Client: The target is ATP phosphoribosyltransferase from Lacticaseibacillus paracasei.

Target sequence: MTLTIALTKGRTETQVLPLLAAAGIHCEAIQAKSRRLIFADDPSFHFILVKAPEVLTYLNHGTVDIGIVGSDILAEQGHRQFDMLDLNTGRCRFILASTADFDPKQTKRKLIATKYPHIAQQYFQKQGEDVEIIKIEGSVELAPLTGMADAIVDITETGTTLRENHLKVFAELASVSTHLVVNRLALKQKRTEIYQLIQSLQKVRPQEASL

Starting minibinder: SALDIAERLVEEFPDNPYLHQARYDLKLDLEGEDDEEIEEVLDELMFVMFKPTNEFFELMWEYLDAVEQ

Modelled complex:
Amino acid sequence: MTLTIALTKGRTETQVLPLLAAAGIHCEAIQAKSRRLIFADDPSFHFILVKAPEVLTYLNHGTVDIGIVGSDILAEQGHRQFDMLDLNTGRCRFILASTADFDPKQTKRKLIATKYPHIAQQYFQKQGEDVEIIKIEGSVELAPLTGMADAIVDITETGTTLRENHLKVFAELASVSTHLVVNRLALKQKRTEIYQLIQSLQKVRPQEASL
Amino acid sequence: SALDIAERLVEEFPDNPYLHQARYDLKLDLEGEDDEEIEEVLDELMFVMFKPTNEFFELMWEYLDAVEQ
């Protein structure tokens, strides 16, 4: 049977395609620079290229069998399907960051800007702290620089953008990477194909976290 | 039964958040039990990595077959 895979486009796609190729999947058409979103060139594996937040939408609807997406998205939107494999690519850190004059022990209620309100809320709840969260759809680094917020919760790979904007890391919340997620019905109906794919990917995935 | 297998899945693979959700859903549907701690469990597992084993696949397929009837 054919497996249909929702693959997060962009950097995730670039890092994951070599692994899929090493696992024996024909990825040449996807690797070619084009504006195509749907790929059915391999008889066993079909792909759709989607934005990261939409992977779980397609997976939960049952339109795709497999989703390849960052664990930041899984943590923020929740796990309704099987998180089956850490591919060890796209390693990033969730961090709390602000300007150097930020006081993490301030008595006033903190204003936190983030693209990840659920993750931020859970972190501060675990700390026993009530905060106000502002969801920002774009770059959050500007929020503490302009006074829009006291601090940010965001992902970072190397910290270069933070340092260039004179932002300091005050806490590390978690490590995230690219995961393979499987639709529950697909795991039952296409069990042999999914088992073989996961076994093949386990053999070729990085043994150490990779950026 | 599907619930018995779901309990085994959670016991053997406590780090998979979906399995906790699946057990919760079955208990609610079959027994009317609403475990109020489910949200706290899922939050604790928010960033946990899972490594599937052959034992996981075998038990998961047994579970999925049992859920279908």
């Amino acid at each position: 049977m054919t497996l249909t895979i929702a693959l997060t486009k962009g950097r995730t796609e670039t890092q994951v395609l070599p692994l899929l190729a090493a696992a024996g999947i024909h990825c040449e058409a996807i690797q070619a620079k084009s504006r195509r979103l749907i790929f059915a060139d391999d008889p066993s594996f079909h792909f759709i290229l989607v934005k990261a937040p939409e992977v779980l939408t397609y997976l939960n609807h049952g339109t795709v069998d497999i989703g390849i997406v960052g664990s930041d998205i899984l943590a923020e939107q929740g796990h309704r399907q099987f998180d089956m494999l850490d591919l060890n690519t796209g390693r990033c850190r969730f961090i709390l960051a602000s300007t150097a004059d930020f006081d993490p022990k301030q008595t006033k209620r903190k204003l936190i800007a983030t693209k990840y309100p659920h993750i931020a809320q859970q972190y501060f709840q675990k700390q026993g702290e009530d905060v106000e969260i502002i969801k920002i759809e774009g770059s959050v680094e500007l929020a503490p620089l302009t006074g829009m917020a006291d601090a940010i919760v965001d992902i970072t790979e190397t910290g270069t953008t933070l340092r260039e904007n004179h932002l300091k890391v005050f806490a590390e919340l978690a490590s995230v990477s690219t995961h393979l997620v499987v639709n529950r019905l697909a795991l039952k109906q296409k069990r042999t194909e999914i088992y073989q794919l996961i076994q093949s990917l386990q053999k070729v995935r990085p043994q150490e976290a990779s950026l | 039964s599907a619930l018995d297998i779901a309990e085994r899945l959670v016991e053997e693979f406590p780090d998979n958040p979906y399995l906790h959700q699946a057990r919760y859903d079955l208990k609610l549907d079959l027994e009317g039990e609403d475990d109020e701690e489910i949200e706290e469990v899922l939050d604790e597992l928010m960033f946990v990595m899972f490594k599937p084993t052959n034992e996981f696949f075998e038990l998961m397929w047994e579970y999925l077959d049992a859920v279908e009837q």

Consultant: Every structure and effect discussed here is a computed prediction, not a measurement.

Client: The first candidate has Trp61Asp and Glu68Asp, in the binder's fourth helix. Is the predicted effect on affinity enhancing, neutral or detrimental?

Consultant: Detrimental. Trp61 lies against the target's Arg191 and Tyr195 and hydrogen-bonds to its Leu187 backbone, while Glu68 forms a salt bridge with target Lys188. The shorter aspartates may not span those gaps, but the candidate cannot be placed reliably, and neither mutation can be blamed alone.

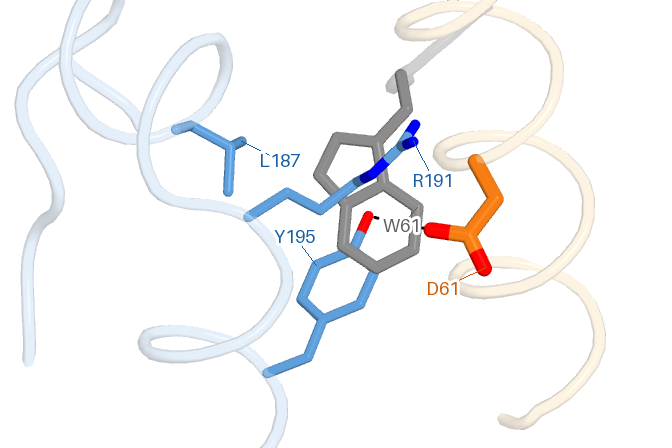
Trp61Asp beside target Leu187, Arg191 and Tyr195, with the old side chain gray, the new one orange and target residues blue. Here and below, any dashes link polar atoms that lie close in one sampled model; a bond that most other predictions lack is treated as absent in the text.

Client: True or false: Asp43Asn, in the third helix, is predicted to weaken binding.

Consultant: True, predicted binding weakens. Asp43 rests against target Gln122. Asparagine keeps the size and removes the charge, so the charge may matter, though the new complex is too uncertain to show why.

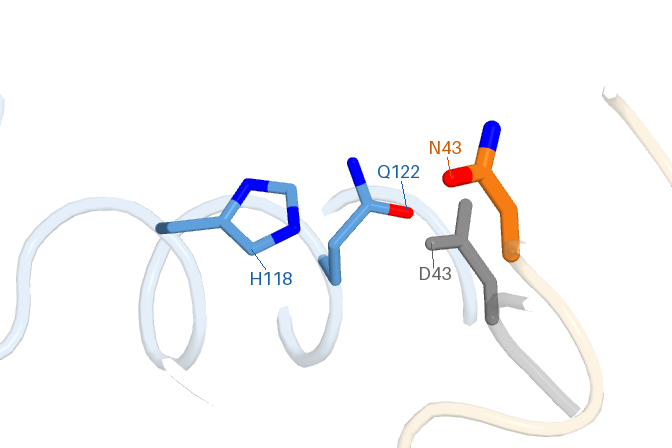
Asp43Asn with target His118 and Gln122.

Client: Assume Asn54Glu and Trp61Asp go in together. Is binding predicted to drop?

Consultant: Yes, it is predicted to drop. Asn54 and Trp61 both meet target Tyr195 from the fourth helix, the asparagine through a hydrogen bond. Adding acids to an already acidic helix may be costly, but the new contacts are unresolved.

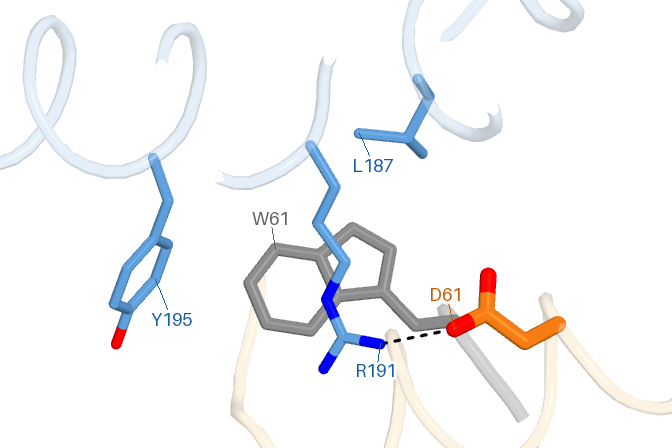
Trp61Asp with target Leu187, Arg191 and Tyr195.

Client: Is Phe56Trp with Asp65Ala a predicted gain in affinity?

Consultant: No, it reduces predicted affinity. In the fourth helix, Phe56 sits on target Met84 and Asp65 pairs with target Arg191. The larger ring may fit poorly, and alanine cannot form a salt bridge. Either could explain why this candidate finds no dependable placement.

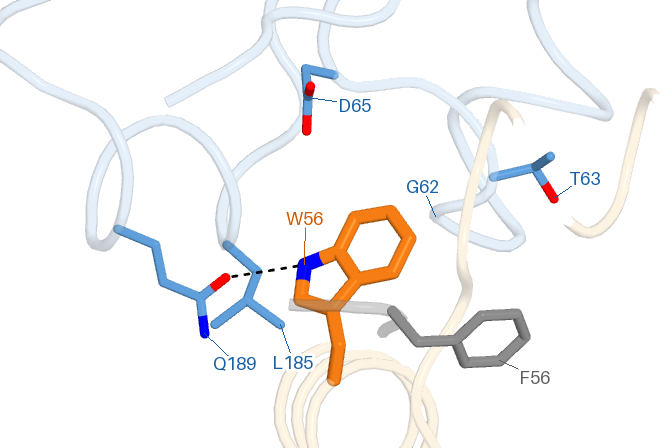
Phe56Trp, with the old binder overlaid on the new pose, near target Gly62, Thr63, Asp65, Leu185 and Gln189.

Client: Does the candidate with Met49Asn and Leu64Thr show higher predicted affinity than the running best?

Consultant: No, lower. Met49, in the binder's loop before the fourth helix, touches target Asp86, and Leu64 nestles against target Leu187 and Lys188. Threonine is shorter and more polar than leucine, so it may cover that patch less well. The geometry is uncertain, however, and Met49Asn could also contribute.

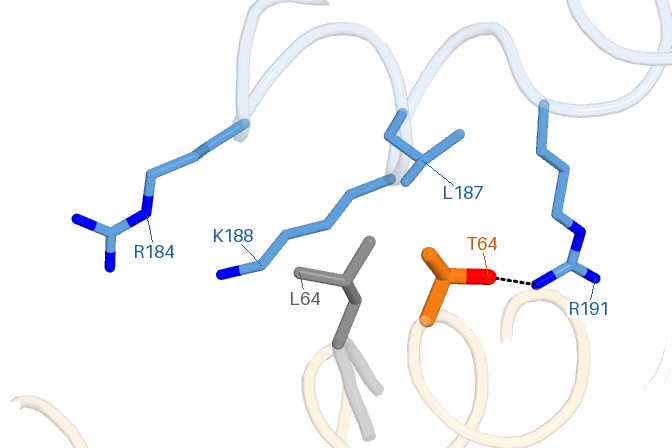
Leu64Thr with target Arg184, Leu187, Lys188 and Arg191.

Client: How would you classify the computed effect of Trp61Ser plus Asp65Trp on affinity: enhancing, neutral or detrimental?

Consultant: Detrimental. Both original residues engage target Arg191, Trp61 with its ring and Asp65 with its charge. A tryptophan one helical turn along apparently does not make up for them, although there is no trustworthy picture of where it sits.

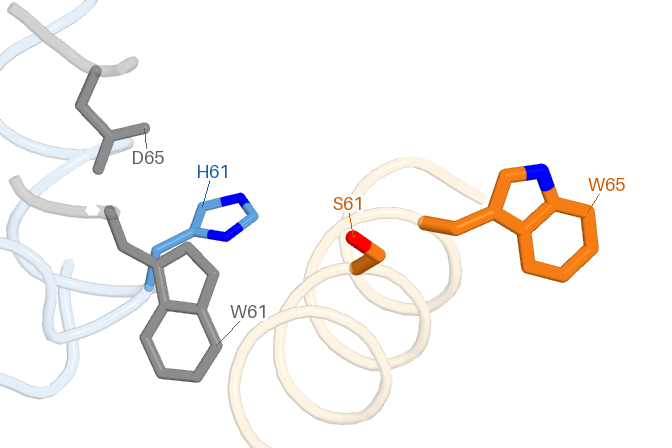
Trp61Ser and Asp65Trp near target His61, with the old binder overlaid on the new pose.

Client: True or false: Tyr18His with Asn54Met gives a weaker binder in the predictions.

Consultant: True, it is predicted to be weaker. Tyr18, in the second helix, lies along target Arg80, Gln81 and Phe82 and hydrogen-bonds to Arg184. Histidine has less reach, and methionine lacks the amide that Asn54 offers target Tyr195. Both losses are plausible causes, but the modelled arrangement is too doubtful to confirm them.

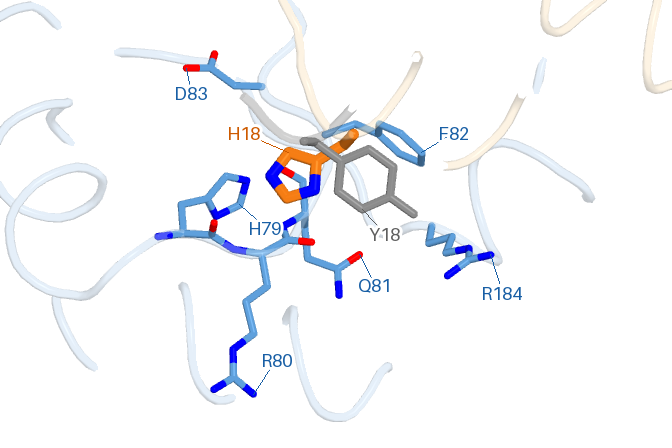
Tyr18His with target Arg80, Gln81, Phe82 and Arg184.

Client: Suppose Asn16Tyr is introduced. Is binding expected to fall?

Consultant: Yes, it is expected to fall. Asn16 sits in a binder loop and only grazes target Asp83, and the tyrosine version has no clear docking position. So faint a contact does not explain the result.

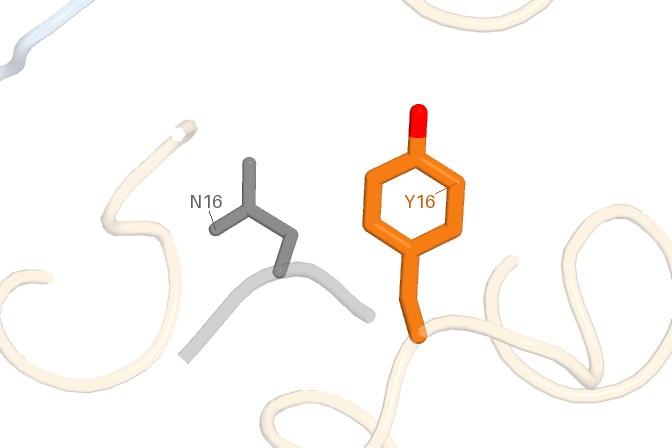
Asn16Tyr, with the old binder overlaid on the new pose and no target residue close enough to draw.

Client: Is Met46Ala predicted to be a gain-of-affinity mutation?

Consultant: No, predicted affinity declines. Met46 reaches from the binder's loop to target Ala75, Ile119 and Gln122. Alanine probably leaves that largely nonpolar patch uncovered, though its own contacts cannot be established.

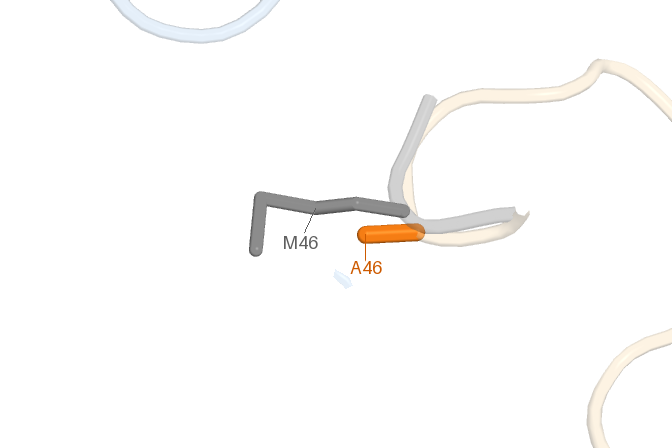
Met46Ala, with the old binder overlaid on the new pose and no target residue within drawing range.

Client: Does Lys51Glu show enhanced predicted affinity over the running best, which is still the starting design?

Consultant: Yes, enhanced. Lys51, in the same loop, brushes target Arg205, bringing like charges together. Glutamate forms a salt bridge with that arginine, which probably explains the gain. Binder Leu64 also picks up a backbone hydrogen bond to target Lys188. This candidate becomes the running best.

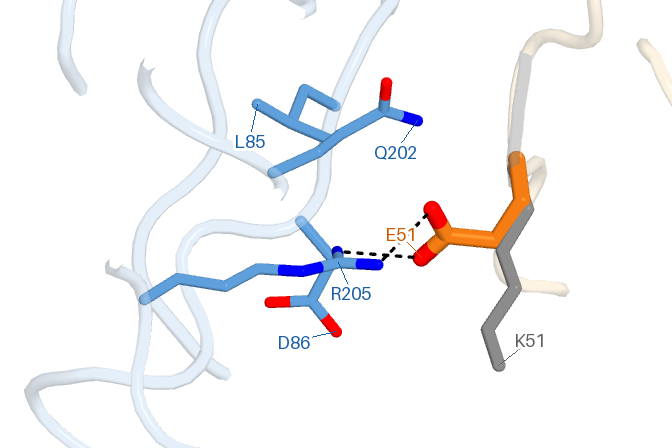
Lys51Glu with target Leu85, Asp86, Gln202 and Arg205.

Client: Add Met49Ser and Trp61Asp to that. Is the predicted effect enhancing, neutral or detrimental?

Consultant: Enhancing. Ser49 stays against target Asp86 and adds a hydrogen bond that methionine lacks. Asp61 gives up tryptophan's bond to target Leu187, but forms a salt bridge and a backbone hydrogen bond with Arg191 and a hydrogen bond with Tyr195. Elsewhere, binder Asn54 leaves target Tyr195, and binder Phe57 trades target Met84 for Gln199.

Both mutations carry forward, though neither can take sole credit. Trp61Asp also appears in earlier losing candidates, so the accompanying changes evidently matter.

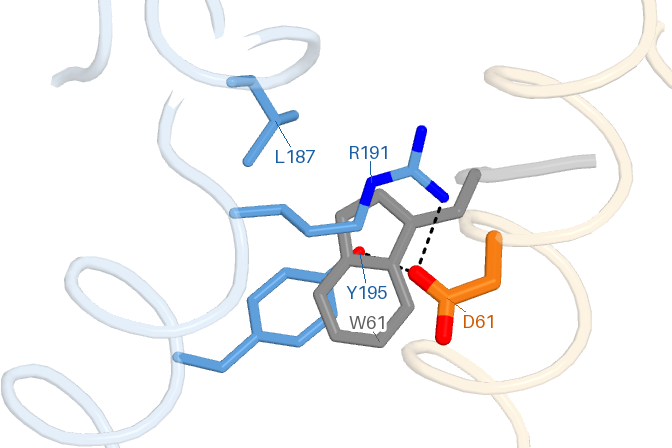
Trp61Asp with target Leu187, Arg191 and Tyr195.

Client: True or false: Asp43Thr with Leu64Phe weakens predicted binding.

Consultant: False; predicted binding barely shifts. In the running best, Asp43 hydrogen-bonds to target His118, whereas Thr43 bonds to Gln122. Phe64 keeps leucine's contacts and also reaches target Phe82, but binder Asp61 loses its hydrogen bonds to target Arg191 and Tyr195. Gains and losses may cancel, and neither mutation is kept.

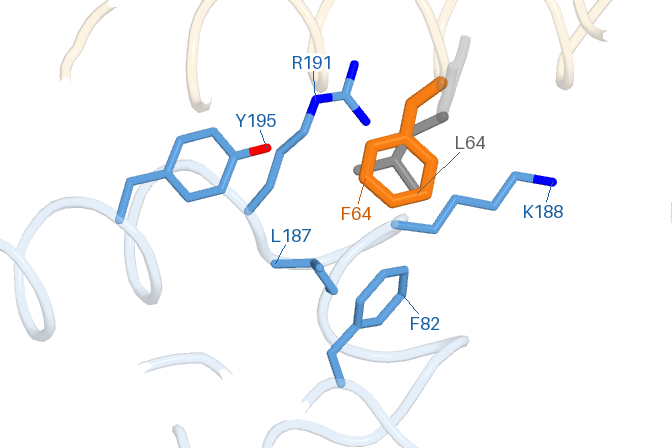
Leu64Phe with target Phe82, Leu187, Lys188, Arg191 and Tyr195.

Client: Assume Gln21Lys and Val67Ala are introduced. Is binding predicted to drop?

Consultant: No, it is predicted to stay about level. Gln21, in the second helix, has no lasting target contact, and lysine there only skims target His79. In the fourth helix, Val67 and Ala67 alike scarcely reach target Lys188. Both positions seem peripheral, and the running best stands.

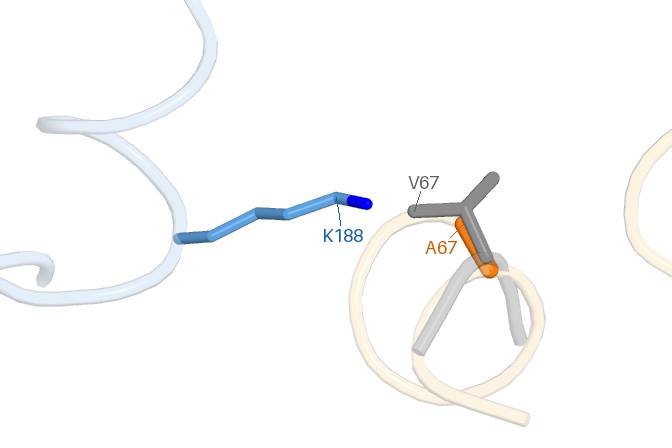
Val67Ala with target Lys188.

Client: Is Asp61Trp with Glu68Asp a predicted gain in affinity?

Consultant: Yes, predicted affinity improves. The restored Trp61 gives up aspartate's salt bridge, but again lies against target Arg191 and Tyr195 and bonds to the Leu187 backbone. Glu68 hardly meets target Lys188 in the running best, while the shorter Asp68 settles against it in a salt bridge. Binder Asn54 regains target Tyr195, and binder Phe57 returns to target Met84.

The large ring may help seat the helix, but the two mutations' effects cannot be separated. Both are kept.

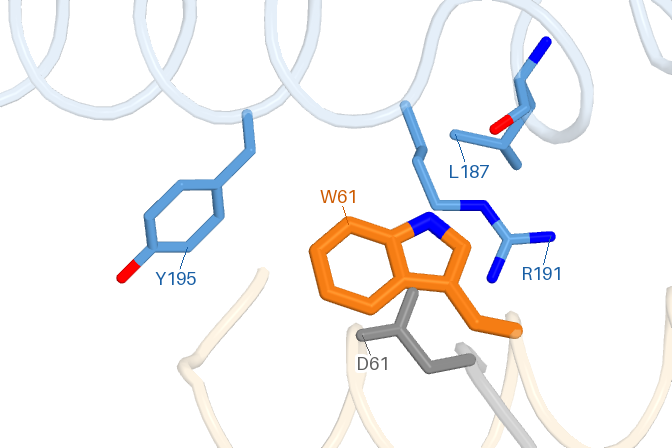
Asp61Trp with target Leu187, Arg191 and Tyr195.

Client: Does the candidate with Asp43Glu and Met46Glu show enhanced computed affinity over the running best?

Consultant: No, diminished. Glu43 still touches target Gln122 and adds a backbone hydrogen bond to Lys126. Glu46 keeps target Ala75 but loses methionine's contacts with His118 and Gln122. The binder's second helix changes partners too: Gln21 and Asp25 engage target Arg80, while Pro17 loses target His79 and Tyr18 loses target Gln81 and Phe82. A charge probably suits methionine's site poorly, although Glu43 may share the blame. Neither is kept.

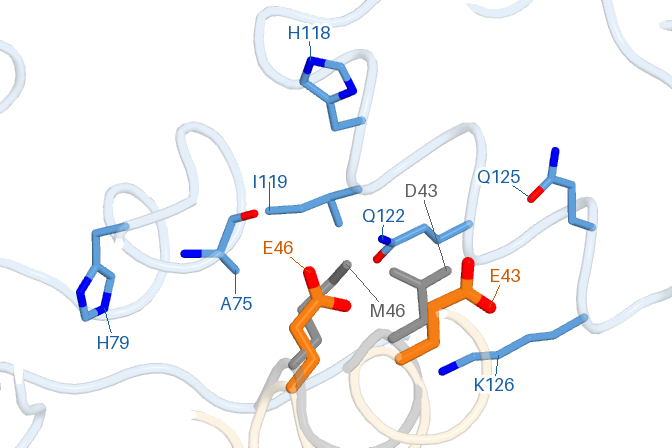
Met46Glu and Asp43Glu with target Ala75, His118, Ile119, Gln122 and Lys126.

Client: Which design comes out best overall?

Consultant: The one carrying Met49Ser, Lys51Glu and Glu68Asp, with Trp61 back in place. It ranks far above the start, and its interface is predicted with moderate confidence.

Final sequence: SALDIAERLVEEFPDNPYLHQARYDLKLDLEGEDDEEIEEVLDELMFVSFEPTNEFFELMWEYLDAVDQ

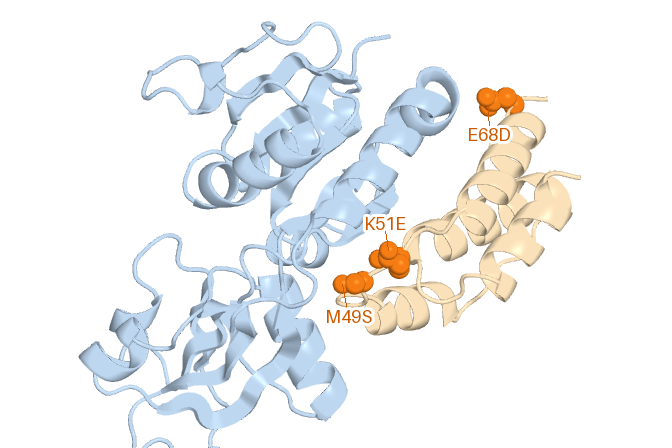
The whole final complex, with the target pale blue, the binder pale orange and side chains that differ from the start as orange spheres.

Client: What does this target want from a binder?

Consultant: The predictions favor large nonpolar side chains across the interface. In the binder's loop, Met46 and Phe47 cover the target patch around Ala75. In the fourth helix, Phe56, Phe57, Met60, Trp61 and Leu64 cover target Phe82, Met84, Leu187 and Tyr195. Binder Tyr18 and Asn54 add hydrogen bonds to target Arg184 and Tyr195, respectively.

Around these, the predictions favor acids at binder positions 51, 65 and 68, facing target Arg205, Arg191 and Lys188, with the clearest evidence for Glu51. A small hydrogen-bond donor at binder position 49 appears to suit target Asp86. Position 61 can accommodate aspartate in one setting, though the best design has tryptophan.

They argue against lysine at binder position 51, alanine at 46, asparagine at 43 and tyrosine at 16. Paired mutations suggest, less firmly, also avoiding an acid at 46, a small polar residue at 64, and the loss of Tyr18, Asn54 or Asp65.